The target is an acyl carrier protein from Flavobacteriaceae.

Target sequence: MDTLKILDTIKDGLLDSIPNIAKEQIQLEAHLKNDLGIDSLSSMFFLTYLEDHIHGFEVNADTIEARHFNTLQTIYDYVLSELKVNTSVSVH

Starting nanobody, numbered sequentially along the chain: DVQLVESGGGLVQPGGSLRLSCAASGRPLSEGITGWFRQAPGKEREFVVAISSTGITADAVSLEGRFTISRDNAKNTVYLQINSLRPEDTAVYYCASDVKLYRRGDGVDYRVDYWGQGTLVTVSS

A model of the two together, with the target as the first chain:
């Protein structure tokens, strides 16, 4: 699992989903709503992007909470947490 | 296998309200994006409103906030509340699950894994 590549993919998803932002604005502490201006429809574009571009990641109804989408940091932590579960199951 | 069953369609007068239901089986609606789409006579199916796994809702801007989606996870059911009905709202309304939404310029593209059979809403004077 290449965590830096995953972080870059998440940043690219925000760029794709939210109009008129620059990659330099997308720092770990950046608040998706207050700093980057994500709205409800852009949030749905973003969720689609993550599942399409992050291999093995799907939103899990048992673990997902609204707070996971507050900042780049919280999104990153949630994605890594879900991928670790999938990676652990594949041991031979 | 996923099944979606819409209900609540019918004949209503302009200015009225209607509530549609979509009961799902086979998969929790909370695991993806669920939405409502509609197809008027002679037109292509179009996006109306959706709800995400986290409960965030979004609608097509042209509908002026008259369409509201909600979800009851315990019943695995989504609802569409339609207010201030107009003759141009006459359409077959479809429930959709495992929806993917894509930005396409200033419009919305979509891919849908599961469709319901649709329920007809007719608005007549």
């Amino acid at each position: 699992m290449d965590t830096l590549k995953i972080l870059d993919t998440i940043k690219d998803g925000l760029l794709d989903s939210i109009p008129n932002i620059a990659k330099e604005q997308i720092q770990l502490e950046a608040h998706l709503k207050n700093d980057l201006g994500i709205d409800s429809l852009s949030s749905m574009f973003f969720l689609t992007y993550l599942e399409d571009h992050i291999h093995g990641f799907e939103v899990n109804a048992d673990t997902i909470e609204a707070r996971h989408f507050n900042t780049l940091q919280t999104i990153y932590d949630y994605v890594l947490s879900e991928l670790k579960v999938n990676t652990s199951v594949s041991v031979h | 296998d996923v099944q979606l069953v819409e209900s609540g369609g019918g004949l209503v007068q302009p200015g009225g309200s209607l509530r549609l239901s979509c009961a799902a089986s086979g998969r929790p609606l909370s695991e993806g994006i669920t939405g409502w789409f509609r197809q008027a006579p002679g037109k292509e199916r179009e996006f109306v409103v959706a709800i995400s796994s986290t409960g965030i809702t979004a609608d097509a801007v042209s509908l002026e906030g008259r369409f509201t989606i909600s979800r009851d996870n315990a019943k695995n059911t989504v609802y569409l509340q339609i207010n201030s009905l107009r003759p141009e709202d006459t359409a077959v309304y479809y429930c959709a699950s495992d929806v993917k939404l894509y930005r396409r310029g200033d419009g919305v593209d979509y891919r849908v894994d599961y469709w319901g059979q649709g329920t007809l809403v007719t608005v007549s004077s």

Every structure and change in binding here is a computed prediction, not a measurement.

## Candidate 1

Problem: Does aspartate in place of both Glu31 and Thr54 make the nanobody a stronger binder?

Solution: No, it is predicted to bind about as well. Asp31 only grazes target Ala61, where glutamate packed, and Asp54 keeps target Ile64 but loses Phe69. These contacts seem to matter little. The starting nanobody remains the parent sequence.

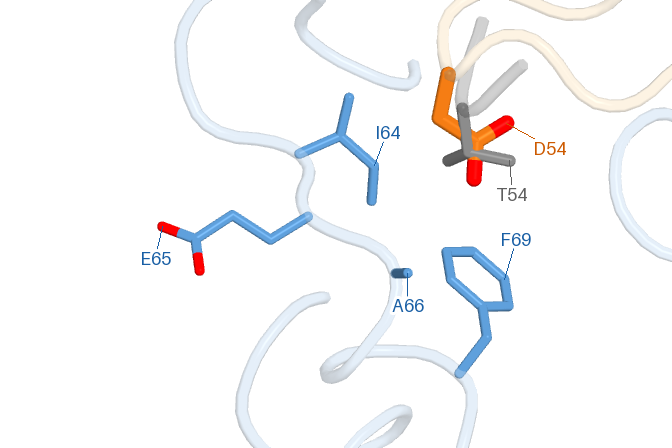
Aspartate in place of Thr54 near target Ile64 and Phe69, with the old side chain gray, the new orange and target residues blue. Only one of the repeated predictions is pictured each time, with dashes for its possible hydrogen bonds; some don't hold up in repeat predictions, and the text doesn't count them.

## Candidate 2

Problem: Tighter or looser binding with histidine in place of Lys100 and arginine in place of Leu101?

Solution: Far looser, by prediction. Lys100's salt bridge to target Glu51 disappears, as do Leu101's packing on target Met44 and backbone hydrogen bond to Thr48. The nanobody docks differently, with Arg101 reaching target Asp16 and Ser17, apparently a poor exchange. Neither edit stays.

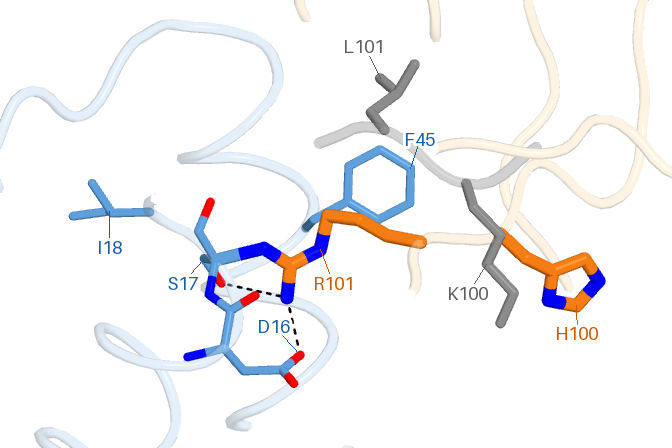
Arg101 and His100 near target Asp16, Ser17 and Phe45, with the old binder overlaid on the new pose.

## Candidate 3

Problem: Suppose we put glutamine in place of Glu31 and tyrosine in place of Leu101. What happens?

Solution: Predicted binding decreases sharply. Gln31 loses target Ala61, and Tyr101 keeps target Phe45 but trades Met44 and Thr48 for Ser17. The pose shifts, pulling CDR2 off target Ser40, perhaps to accommodate the ring. The parent sequence stands.

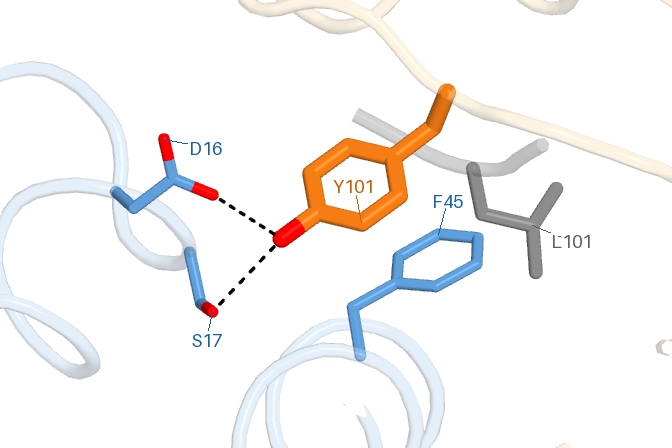
Tyrosine in place of Leu101 near target Ser17 and Phe45, with the old binder overlaid on the new pose.

## Candidate 4

Problem: Are tyrosine in place of Ile33 and tryptophan in place of Ala50 likely to strengthen binding?

Solution: No, they probably weaken it greatly. Trp50 packs on target Met44, while Tyr33 leaves that methionine to hydrogen-bond with target Glu51. Elsewhere, binder Ile56 loses target Ser40 and binder Arg103 loses target Asp16, suggesting that the added bulk unseats the loops. Both edits are dropped.

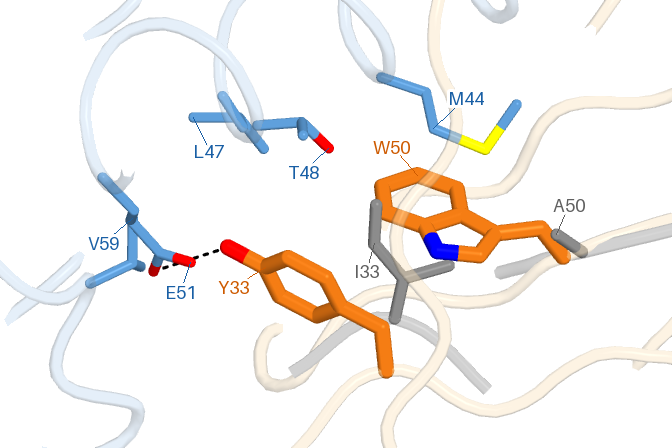
Tyr33 and Trp50 near target Met44 and Glu51.

## Candidate 5

Problem: Is the variant with threonine in place of Pro28 and isoleucine in place of Val108 a stronger binder?

Solution: No, predicted binding is about the same. Thr28 merely brushes target Ala61, and Ile108 covers target Leu41 and Phe45 just as valine did. This hydrophobic patch appears to accept either side chain. The parent sequence is unchanged.

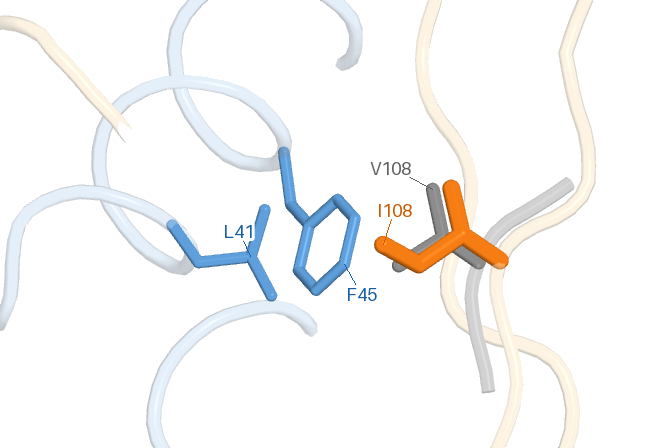
Isoleucine in place of Val108 beside target Leu41 and Phe45.

## Candidate 6

Problem: Tighter or looser with methionine in place of Thr54 and aspartate in place of Tyr102?

Solution: Much looser, in the prediction. Tyr102 lay against target Thr48 and hydrogen-bonded to Asp52, whereas aspartate makes no lasting contact, possibly repelled by that acidic surface. The pose shifts, and Met54 meets target Glu51 instead of Ile64 and Phe69. Neither edit is kept.

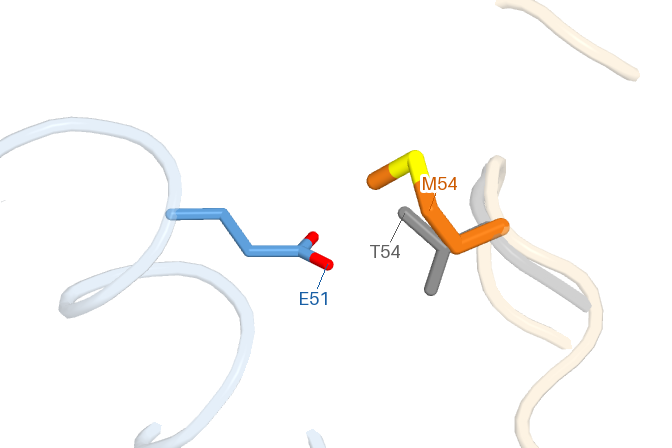
Methionine in place of Thr54 near target Glu51, with the old binder overlaid on the new pose.

## Candidate 7

Problem: What happens with valine in place of Glu31 and methionine in place of Tyr102?

Solution: Computed binding falls steeply. Neither new residue holds on to the target, and the nanobody shifts, with CDR2 losing target Ser40 and Ile64. Methionine is uncharged, so repulsion cannot be the whole story at 102; tyrosine's ring and hydroxyl may both matter. The parent sequence stays.

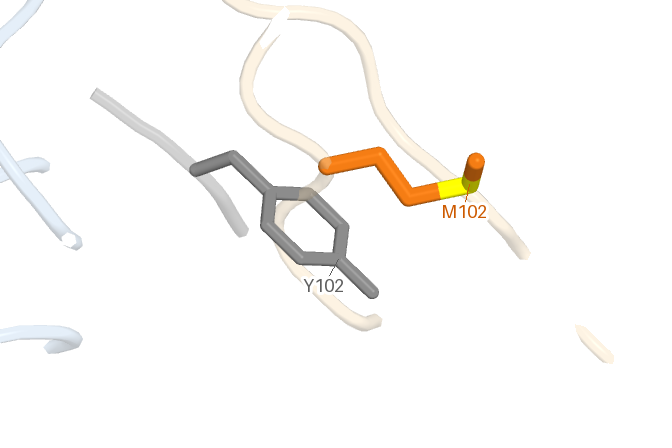
Methionine in place of Tyr102, with the old binder overlaid on the new pose and no target residue close enough to draw.

## Candidate 8

Problem: Are tyrosine in place of Thr57 and isoleucine in place of Leu101 likely to strengthen binding?

Solution: No, they probably weaken it. Yet Tyr57 keeps the backbone hydrogen bond to target Ser40, and Ile101 keeps target Met44, Phe45 and Thr48. The contacts do not explain the loss, and the edits are discarded.

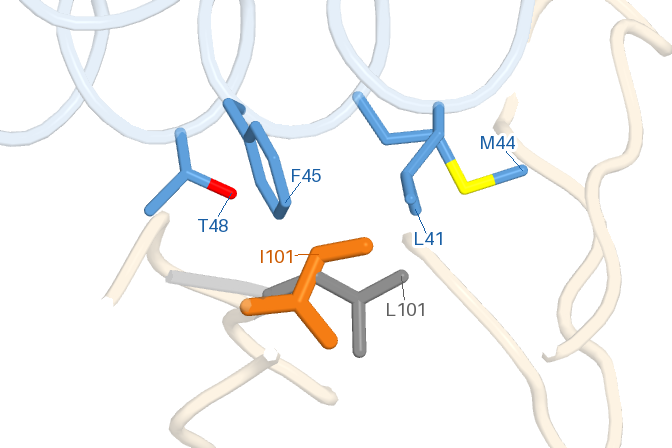
Isoleucine in place of Leu101 beside target Met44, Phe45 and Thr48.

## Candidate 9

Problem: Do serine in place of Glu31 and arginine in place of Ser52 give a stronger binder?

Solution: Yes, stronger by prediction. Ser52 touched only target Met44, but arginine's long chain also reaches Leu47 and Phe69. Ser31 eases off target Ala61, where binder Ser53 now packs. Wider hydrophobic coverage plausibly helps, though either edit could contribute. This becomes the parent sequence.

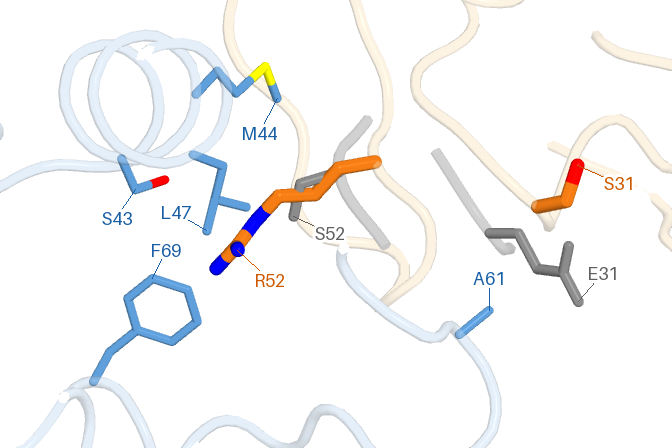
Arg52 and Ser31 near target Met44, Leu47, Ala61 and Phe69.

## Candidate 10

Problem: Tighter or looser with leucine in place of Arg52 and phenylalanine in place of Gly55?

Solution: Tighter, as modelled. Leu52 gives up arginine's contacts for target Val59. Where glycine had no steady partner, Phe55 lies against target Ile64, Glu65, Ala66 and Phe69, and binder Ile56 moves from target Ser40 to Met44 and Phe69. The ring probably buries a largely nonpolar patch. Both edits join the parent sequence.

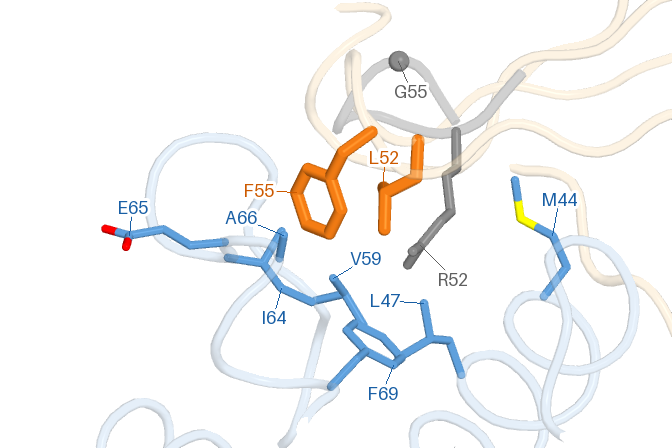
Leu52 and Phe55 near target Val59, Ile64, Ala66 and Phe69.

## Candidate 11

Problem: Suppose we introduce arginine in place of Tyr102 and serine in place of Arg103. What happens?

Solution: Predicted binding decreases. Arg102 forms a salt bridge with target Asp52 but loses Thr48, and binder Lys100 loses its own bridge to that aspartate. Ser103 keeps target Phe45 but reaches neither Pro19 nor the Asp16 backbone. The new charge pair seems insufficient compensation, and neither edit stays.

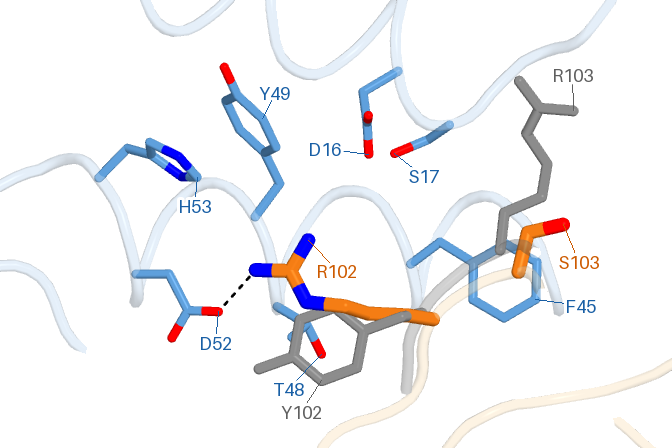
Arg102 and Ser103 near target Asp16, Phe45, Thr48 and Asp52.

## Candidate 12

Problem: Are threonine in place of Leu101 and tryptophan in place of Tyr102 likely to strengthen binding?

Solution: No, they probably weaken it severely. Thr101 retains only target Phe45, and Trp102 skims that residue, abandoning Thr48 and Asp52. An aromatic ring alone may not substitute for tyrosine. The parent sequence stands.

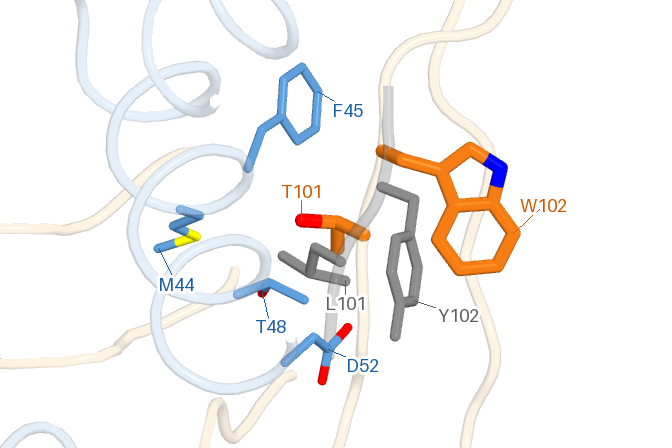
Thr101 and Trp102 near target Met44, Phe45, Thr48 and Asp52.

## Candidate 13

Problem: Is the variant with valine in place of Ile33 and glutamate in place of Leu101 a stronger binder?

Solution: No, it is predicted to be weaker. The shorter Val33 loses target Met44, and binder Ala58 loses target Ser40 and Leu41. Glu101 keeps leucine's contacts, but a charge against target Met44 and Phe45 is probably costly. Both edits are dropped.

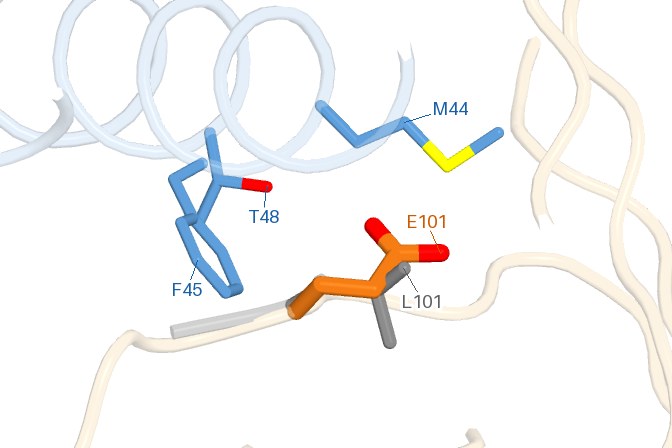
Glutamate in place of Leu101 beside target Met44, Phe45 and Thr48.

## Candidate 14

Problem: Tighter or looser with leucine in place of Phe55 and tyrosine in place of Leu101?

Solution: Looser, by prediction. Tyr101 preserves leucine's contacts this time, but Leu55 loses the patch around target Ile64 and Phe69. Binder Ile56 also leaves target Met44, and binder Thr57 loses its bond to target Ser40. This suggests that Phe55 steadies CDR2, though the edits are not separated. Neither is kept.

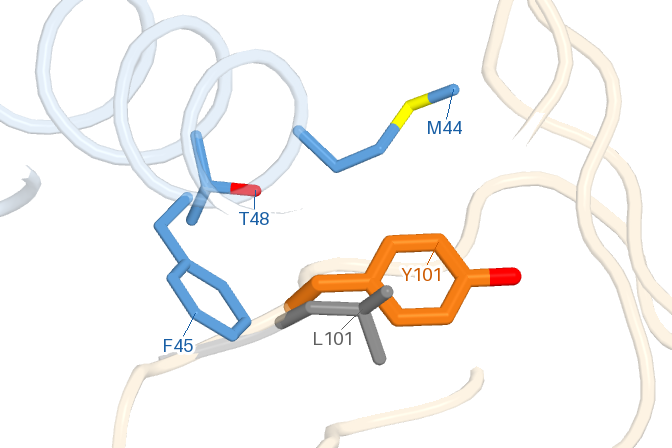
Tyrosine in place of Leu101 beside target Met44, Phe45 and Thr48.

## Candidate 15

Problem: What happens with lysine in place of Ala50 and tryptophan in place of Ile56?

Solution: Predicted binding drops sharply. Lys50 presses on target Met44, which alanine only grazed, while Trp56 keeps target Phe69 and exchanges Met44 for Ser43 and Ala66. Crowding or a buried charge near the methionine could be responsible. The parent sequence is unchanged.

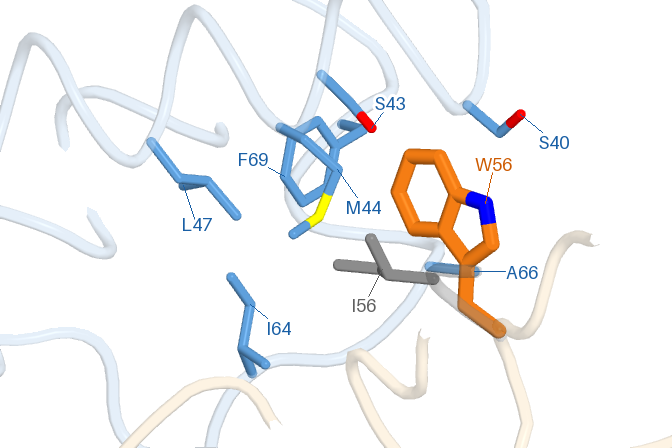
Tryptophan in place of Ile56 near target Ser43, Ala66 and Phe69.

## Candidate 16

Problem: Is valine in place of both Thr57 and Leu101 likely to strengthen binding?

Solution: Yes, likely. Val57 keeps the backbone bond to target Ser40, and Val101 keeps target Met44, Phe45 and Thr48. Binder Ile56 gains target Ser40 and Ser43, while binder Ala58 loses Ser40. The loops may sit more snugly, but the edited residues' contacts offer no explanation. Both valines enter the parent sequence.

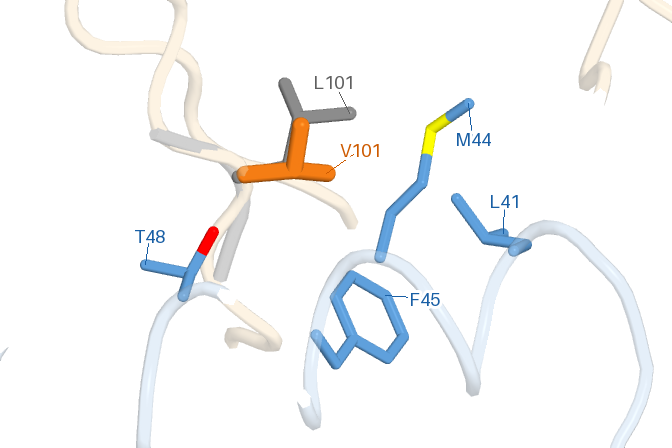
Valine in place of Leu101 beside target Met44, Phe45 and Thr48.

## Candidate 17

Problem: Do asparagine in place of Arg27 and valine in place of Ile56 give a stronger binder?

Solution: No, a weaker one is predicted. Asn27 loses a faint touch on target Glu58, and Val56 holds target Met44 and Phe69 but not Ser40 or Ser43. Binder Val108 also leaves target Leu41. Valine may be too short at 56, and neither edit stays.

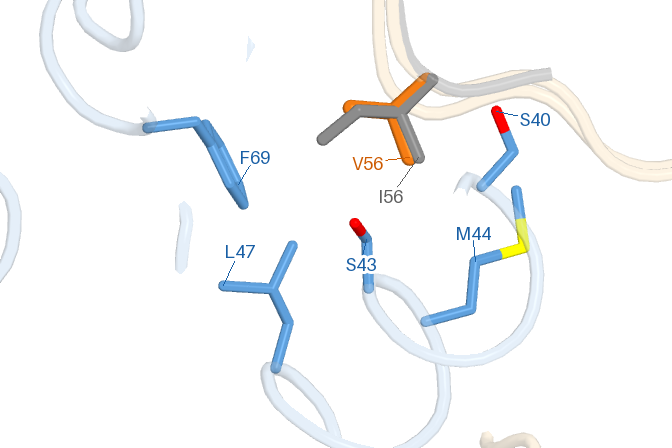
Valine in place of Ile56 near target Ser40, Ser43, Met44 and Phe69.

## Candidate 18

Problem: Tighter or looser with aspartate in place of Leu52 and lysine in place of Ser53?

Solution: Far looser, as computed, even though Lys53 gains salt bridges to target Glu51 and Glu58. Asp52 leaves target Val59 and sets its charge against Met44, probably an expensive burial. Binder Ser30 loses hydrogen bonds to target Ala61 and Asp62, and binder Phe55 loses target Ile64. The parent sequence stays.

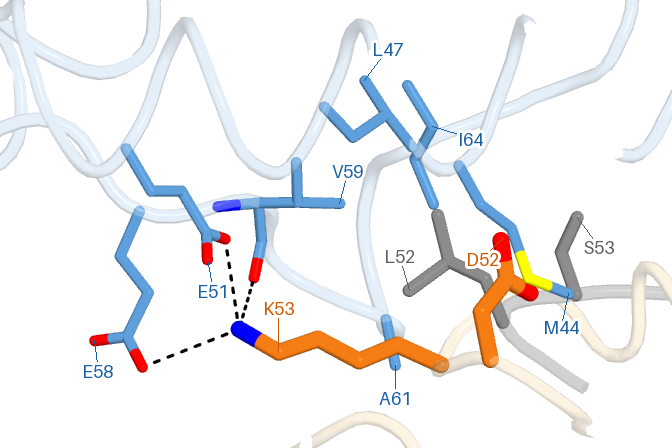
Asp52 and Lys53 near target Met44, Glu51, Glu58 and Val59.

## Candidate 19

Problem: Suppose we put threonine in place of Ile56 and glycine in place of Ala58. What happens?

Solution: Predicted binding decreases. Thr56 loses all of isoleucine's packing, and Gly58 trades target Leu41 and Met44 for a backbone hydrogen bond to Ser40. Binder Ile33 also leaves the methionine. Thinner hydrophobic cover is the likely cause, and both edits are dropped.

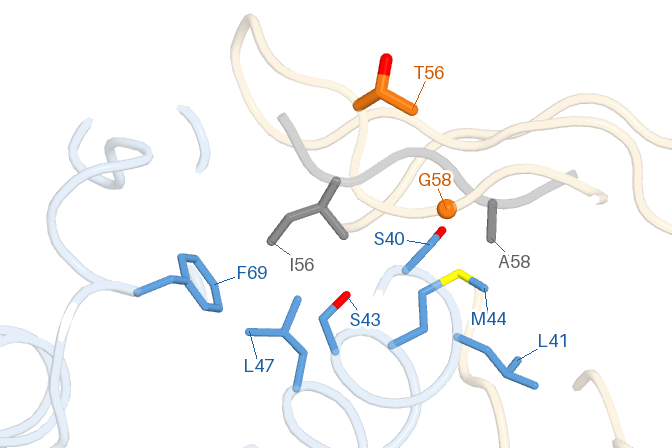
Thr56 and Gly58 near target Ser40, Leu41, Met44 and Phe69.

## What this target wants

The best design is candidate 16, carrying Ser31, Leu52, Phe55, Val57 and Val101. It is predicted to bind far better than the start, with a confidently modelled interface.

Its sequence: DVQLVESGGGLVQPGGSLRLSCAASGRPLSSGITGWFRQAPGKEREFVVAILSTFIVADAVSLEGRFTISRDNAKNTVYLQINSLRPEDTAVYYCASDVKVYRRGDGVDYRVDYWGQGTLVTVSS

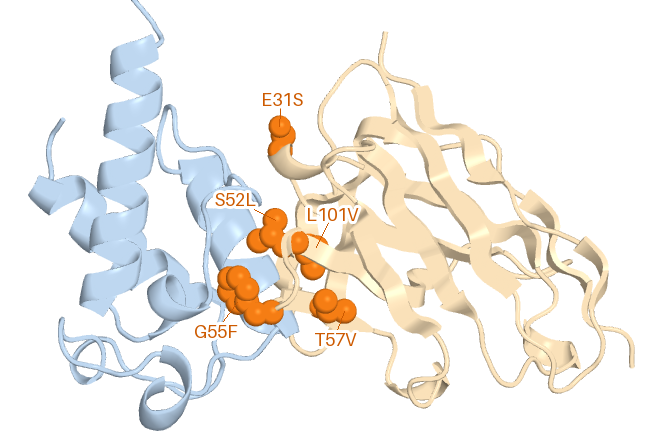
The final complex, with the target pale blue, the binder pale orange and side chains that differ from the start as orange spheres.

Since the edits came in pairs, each position's preference is an inference. The predictions favor compact nonpolar side chains around target Leu41, Met44 and Phe45: binder Ile33, Ala50, Ile56, Ala58, Val101 and valine or isoleucine at 108. They also favor an aromatic ring at binder position 55, against target Ile64 and Phe69, with Leu52 on target Val59.

Polar contacts frame this core. Binder Lys100 and Tyr102 engage target Glu51 and Asp52, binder Arg103 reaches the target's Asp16 backbone, and binder Ser30 bonds to target Ala61 and Asp62. The binder's backbone at 57 and 101 holds target Ser40 and Thr48.

The predictions disfavor bulk at binder position 50, charged side chains buried against target Met44, replacing binder Ile56 or Tyr102, and salt bridges gained at the expense of established packing and hydrogen bonds.